Interviewer: The target is small ribosomal subunit protein bS20 from unclassified Candidatus Stahlbacteria: MAHSHSVKKRIRQDRVKKIRNRRYKRHIKKEISTALSAAPDEKVTASSKAYSIIDRAAKRGVIHKNTAARKKSRLAKKTAV

The starting antibody Fv, numbered sequentially along each chain, is: VH: QVQLQQSGAELVKPGASVKLSCKASGYTFTNSLIYWVKQRPGQGLEWIGEIFIDIDLTNFNEKFKSKATLTVDKSSSTAYMQLSSLTSEDSAVYYCTRLGARYYWGQGTLVTVSA VL: DIQMTQSPASLSVSVGETVTITCRASENILKQLAWYQQKQGKSPQLLVYAASNLADGVPSRFSGSGSGTQYSLKINSLQSEDFGSYYCQHKFSSTTTFGGGTKLEIK

Computed backbone of the complex, before any changes:
Amino acid sequence: MAHSHSVKKRIRQDRVKKIRNRRYKRHIKKEISTALSAAPDEKVTASSKAYSIIDRAAKRGVIHKNTAARKKSRLAKKTAV
Amino acid sequence: QVQLQQSGAELVKPGASVKLSCKASGYTFTNSLIYWVKQRPGQGLEWIGEIFIDIDLTNFNEKFKSKATLTVDKSSSTAYMQLSSLTSEDSAVYYCTRLGARYYWGQGTLVTVSA
Amino acid sequence: DIQMTQSPASLSVSVGETVTITCRASENILKQLAWYQQKQGKSPQLLVYAASNLADGVPSRFSGSGSGTQYSLKINSLQSEDFGSYYCQHKFSSTTTFGGGTKLEIK
């Protein structure tokens, strides 16, 4: 079997992308949790941070846009202030 | 008491840069969201961008991405906005604001770009 | 980006009248909307957050309502100190925008 530089490059890029996506997903989960548990005087700011991270993850292809919309909708309903 | 004190008025020439400051007091600076707003004379409010201080995350209005740079100095509780390549269209009052259960606005900084 | 369309652009009204200002968002913002008042020569001040919650110290003659893409600010029994400009702003994405503003003039 012939050894290919493009195969090795693709494997390295897939690993880097997988690690970055996991970090993004972990960050989304953290910011949603923070917004849900935030004190009343910080809930607006915490929710805004979460909406921004969710949108950014969707723009970078970490999550699908429909998933992002669902996450923001659920958060907005649970943190209605 | 929460206060946002902005730097004084600036008179600058076209093509120059200016760095505006917004010093916060009376609250925990590192957990806040600071954003900046532009208002030209007799006109409405334009959102420039924001910085989430604890995670150093910035988001910008596309119109201002190449115009504005947002930074913070946590030790002095001060947010900064640098405006580059100034033109007459950049002449405006610039506000900083902190978001939370209560919204706090700085007093504004007038920037006048004149030849 | 989510666009905010605010109307009317200006109003001339008398003290004691009731005023309604509206904002339309280009997509559902799930009540993540604030209203601001700006008096001439002053910084904007928050009136309403999350579409319907009055900020501390705001008189009860102000109220916010709406859902989805349609939102309103109502001022009952207008007072002379209420003149100025009013803006809506959404807070539902990685970018945020203001409405174009409503200039309220007291006759």

Designer: Every structure and outcome here is a computed prediction, with no lab measurement behind it.

Interviewer: What does the framework swap VL Y49Q do?

Designer: It is predicted to be harmless, and the parent stays. Tyrosine only grazes target V44, while glutamine rests against it, but the closer contact brings no advantage.

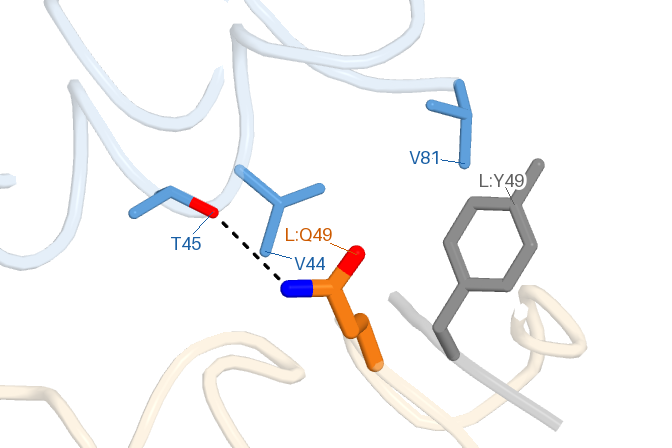
VL Y49Q near target V44, T45 and V81, with the old side chain gray, the new one orange and target residues blue. In every panel, a dashed line is a polar contact in that particular model; a bond that most other predictions lack is treated as absent in the text.

Interviewer: And VL T96S, in CDR-L3?

Designer: That is a predicted gain, and it becomes the parent. Neither residue holds a steady contact with the target, so contacts don't explain it. Dropping a methyl group might help the loop settle.

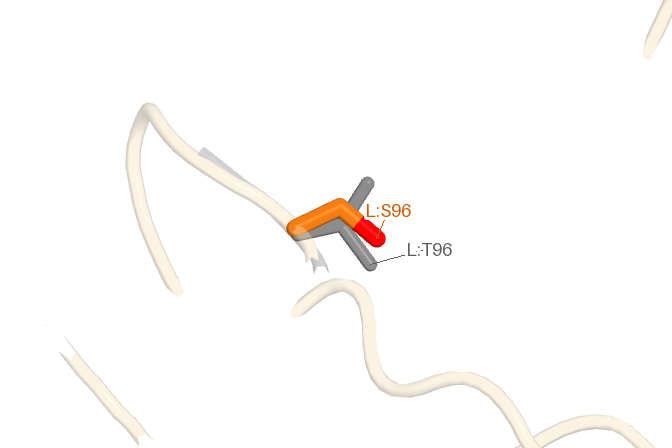
VL T96S, with no target residue close enough to draw.

Interviewer: How about VH F52Y/Y103H, in CDR-H2 and CDR-H3?

Designer: The candidate ranks level with the parent and is set aside. VH F52 lies against target S48, K49 and S52. Tyrosine keeps the latter two contacts and hydrogen-bonds to the S48 backbone, while histidine gives up VH Y103's faint touch on target V44. VL D1 also gains a salt bridge to target K59.

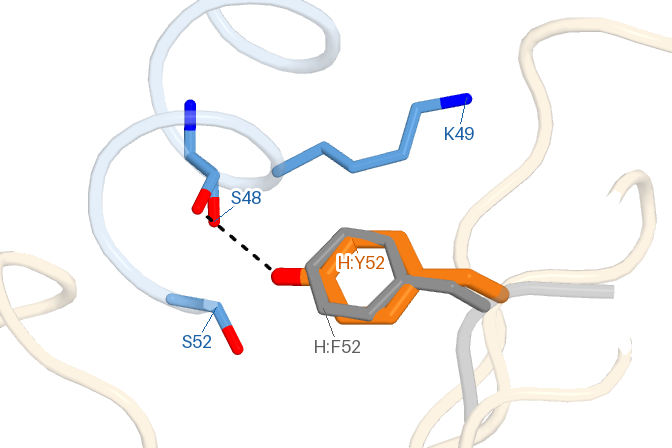
VH F52Y beside target S48, K49 and S52.

Interviewer: What about VH A101D, in CDR-H3?

Designer: It is computed to be neutral, so alanine stays. Alanine touches target D41 and makes a backbone-to-backbone hydrogen bond with it. Aspartate sits against target E42 instead, putting like charges together at no apparent cost.

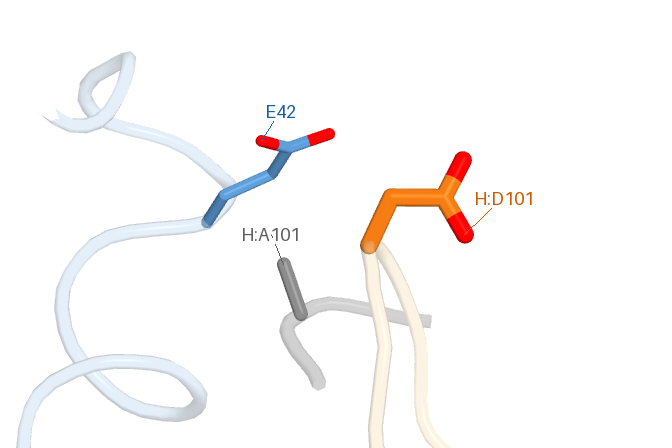
VH A101D near target E42, with the old binder laid onto the new pose.

Interviewer: And VH D54Y, in CDR-H2?

Designer: A predicted loss. Aspartate forms a salt bridge with target K49, despite lying near target E31, whereas tyrosine finds no lasting contact. VH N59 also loses its hydrogen bond to target S52. Other binder residues pick up contacts with K49 and S52, but these seem not to replace the charge pair.

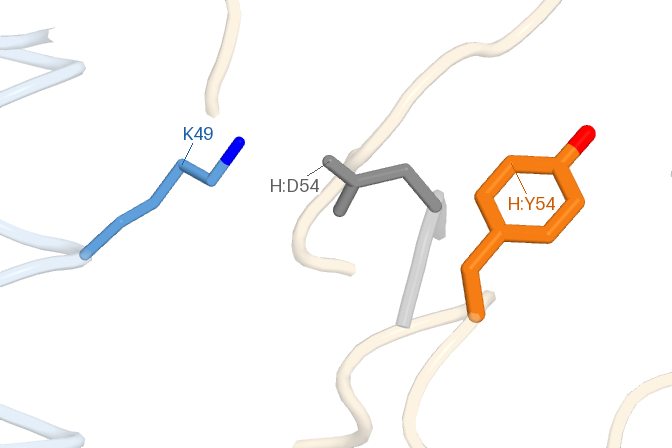
VH D54Y beside target K49.

Interviewer: What happens with VH L99I/VL F92L, in the two CDR3 loops?

Designer: The ranking barely moves, and neither is kept. VH 99 retains its backbone hydrogen bond to target T45. At VL 92, leucine covers target Y51 and K72 as phenylalanine does and keeps the backbone bond to K72, so a ring seems optional. Nearby, VL L30 reaches target K72, while VH E50 and G100 lose hydrogen bonds.

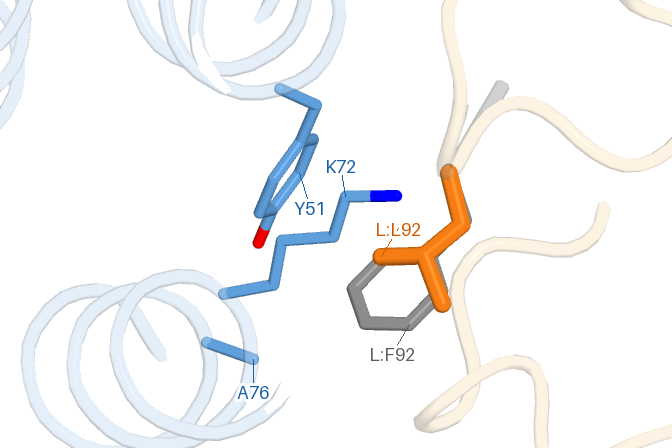
VL F92L among target Y51, K72 and A76.

Interviewer: And VH L99I alone?

Designer: It is predicted to be harmless, leaving the parent unchanged. The backbone bond to target T45 fades to a glancing contact, with little consequence.

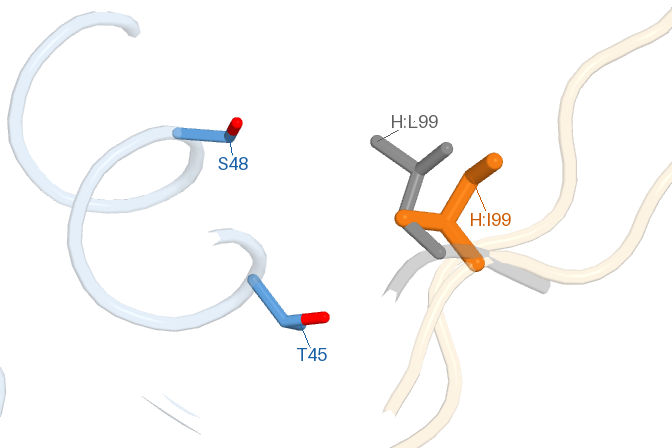
VH L99I near target T45 and S48.

Interviewer: What about VH I53P/VL K91V, in CDR-H2 and CDR-L3?

Designer: That pair is computed to be unfavorable. VH 53 has no steady target contact either way. VL K91 leans on target S48, while the shorter valine only brushes target Y51. VL S94 loses its hydrogen bond to target K59, though new polar contacts reach target E42 and Y51. Lost reach or a proline-stiffened loop could be responsible; the swaps can't be separated.

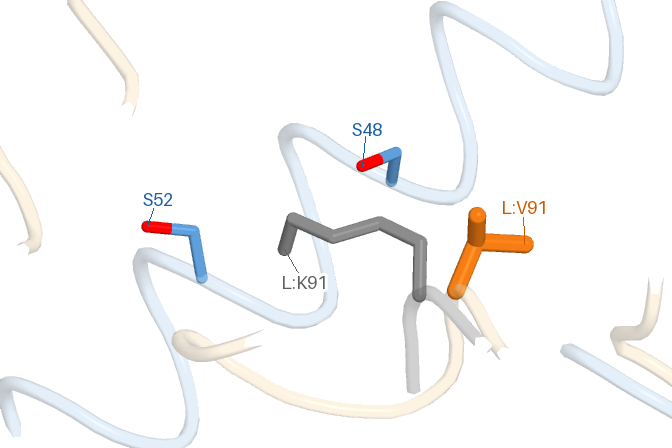
VL K91V near target S48 and S52.

Interviewer: How does VH F52V fare?

Designer: It ranks better and becomes the parent. Of phenylalanine's contacts with target S48, K49 and S52, valine keeps only K49, and VH N59 loses its bond to S52. However, VH L33 now meets target S48 and K49, and VH L57 meets S52. The smaller side chain probably lets its neighbors close in on the helix.

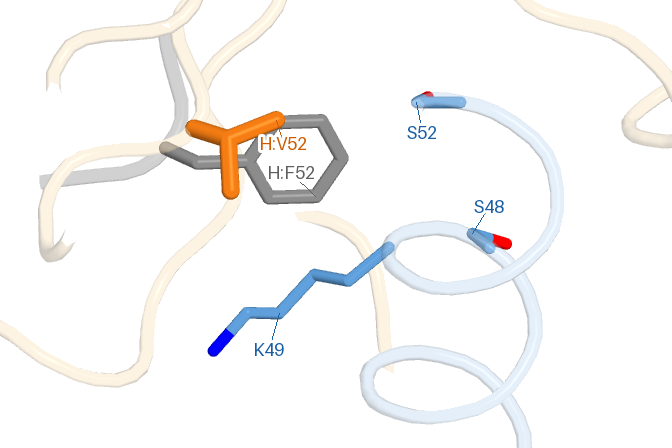
VH F52V beside target S48, K49 and S52.

Interviewer: And VH L33A/VL S94H, in CDR-H1 and CDR-L3?

Designer: The pair is computed to be neutral and is not kept. Alanine gives up leucine's contacts with target S48 and K49. Histidine preserves serine's contact with target S52 and backbone bond to D55, and also lies against D55 and K59. The effects may cancel, or both may be small.

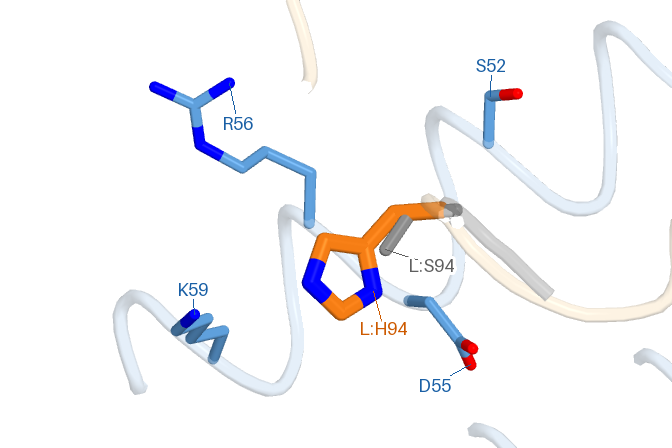
VL S94H among target S52, D55, R56 and K59.

Interviewer: What does VL L30F do in CDR-L1?

Designer: There is no predicted change, so leucine stays. Both residues rest on target S73 and A76. The larger ring also reaches target K77, without benefit.

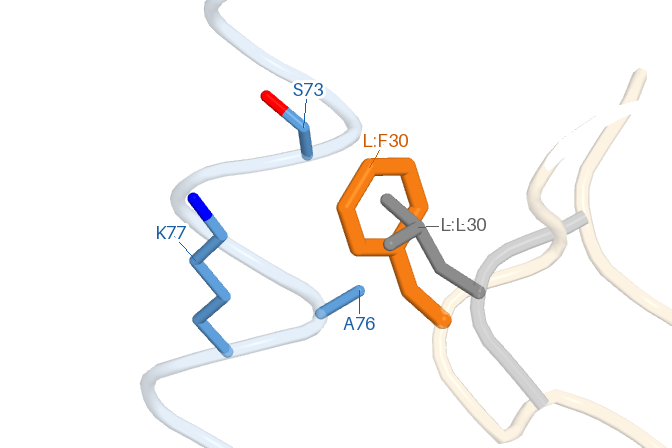
VL L30F beside target S73, A76 and K77.

Interviewer: And VL S93R, in CDR-L3?

Designer: It ranks far worse. Serine sits lightly among target Y51, S52, D55 and K72. With arginine, the complex has no reliably predicted arrangement, so new contacts can't be read. A long, positive side chain plausibly crowds this pocket beside K72.

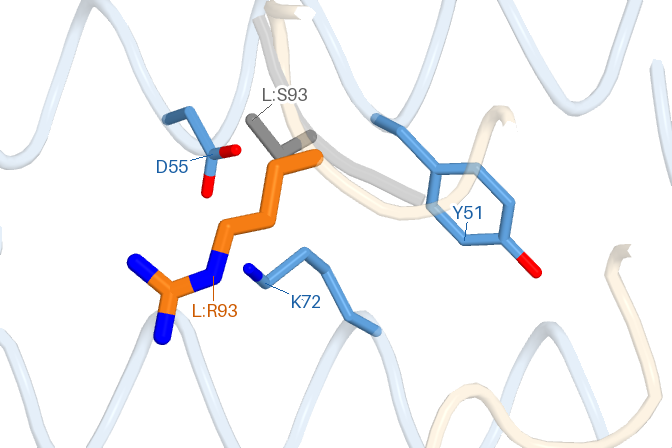
VL S93R with target Y51, D55 and K72.

Interviewer: What about VH I55Q, in CDR-H2?

Designer: It is predicted to be harmful. Isoleucine just skims target H27 and I53. Glutamine presses on both and hydrogen-bonds to target H27 and E31, but VH L57 comes away from target S52 and I53. The new bonds may not repay that lost packing.

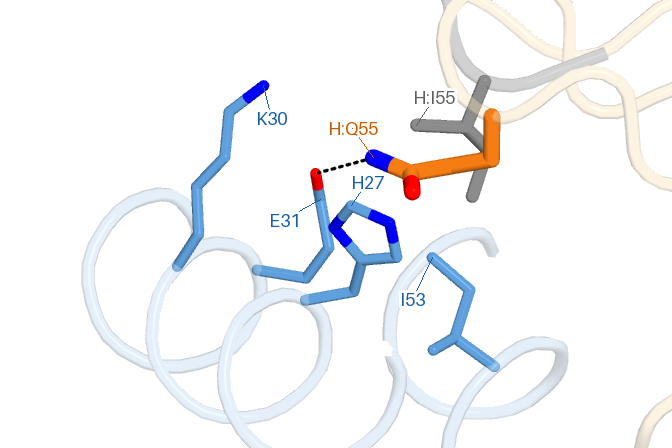
VH I55Q among target H27, K30, E31 and I53.

Interviewer: And VH L57P, in the same loop?

Designer: It ranks worse. Leucine spans target S52, I53 and R56, while proline scarcely reaches R56. The salt bridge from VH D54 to target K49 goes, as do hydrogen bonds from VH T58 and N59 to R56. Proline probably reshapes the loop, and new contacts, including a salt bridge from VH E50 to R56, don't compensate.

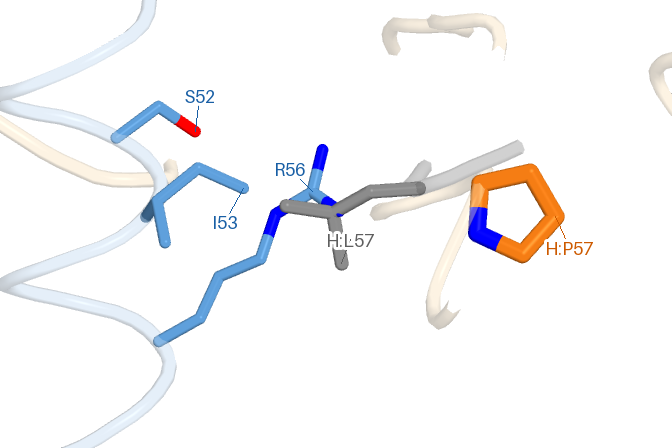
VH L57P near target S52, I53 and R56.

Interviewer: How about VH L99I/Y103T, both in CDR-H3?

Designer: That is computed to be favorable, and both swaps are kept. Isoleucine retains the backbone bond to target T45, while threonine gives up tyrosine's packing on target V44, so contacts offer no explanation. L99I alone is neutral on an earlier parent, but without Y103T alone, neither can take the credit.

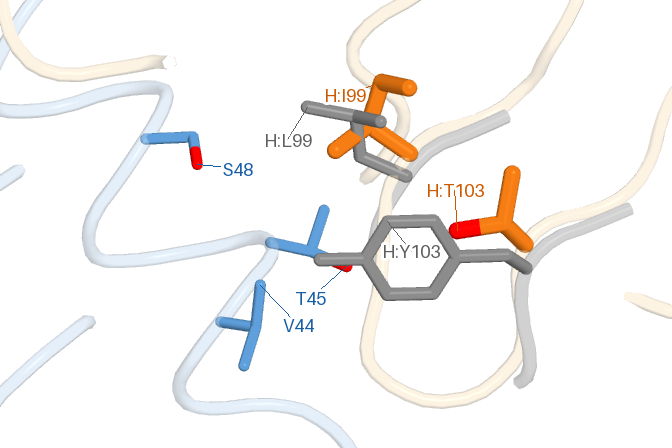
VH L99I/Y103T near target V44, T45 and S48.

Interviewer: Which design comes out best overall?

Designer: That last candidate, carrying VL T96S and VH F52V/L99I/Y103T. It ranks far better than the start, with a confidently predicted interface: VH: QVQLQQSGAELVKPGASVKLSCKASGYTFTNSLIYWVKQRPGQGLEWIGEIVIDIDLTNFNEKFKSKATLTVDKSSSTAYMQLSSLTSEDSAVYYCTRIGARTYWGQGTLVTVSA VL: DIQMTQSPASLSVSVGETVTITCRASENILKQLAWYQQKQGKSPQLLVYAASNLADGVPSRFSGSGSGTQYSLKINSLQSEDFGSYYCQHKFSSTSTFGGGTKLEIK

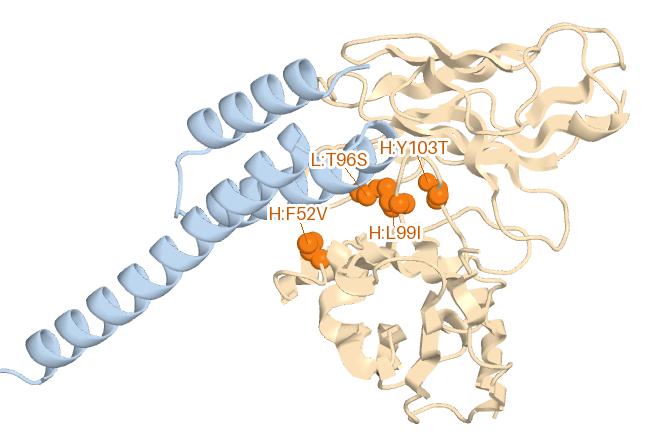
The whole final complex, with the target pale blue, the binder pale orange and side chains that differ from the start as orange spheres.

Interviewer: So what does this target want from a binder?

Designer: The predictions favor a close fit along the target helix from T45 to K59. CDR-H2 carries much of it, with a compact valine at VH 52, an acid at VH 54 facing target K49 and K30, and nonpolar side chains at VH 55 and 57 over target I53. VH T58 and N59 hydrogen-bond to target R56.

On VL, they favor a hydrophobic residue at 92 against target Y51 and K72, and serines at 93 and 96. VH I99/T103 is favored as a pair.

They disfavor arginine at VL 93 most strongly, and also tyrosine at VH 54, glutamine at VH 55, proline at VH 57 and the VH I53P/VL K91V combination. Extra contact at VL 30 or 49 brings no predicted gain.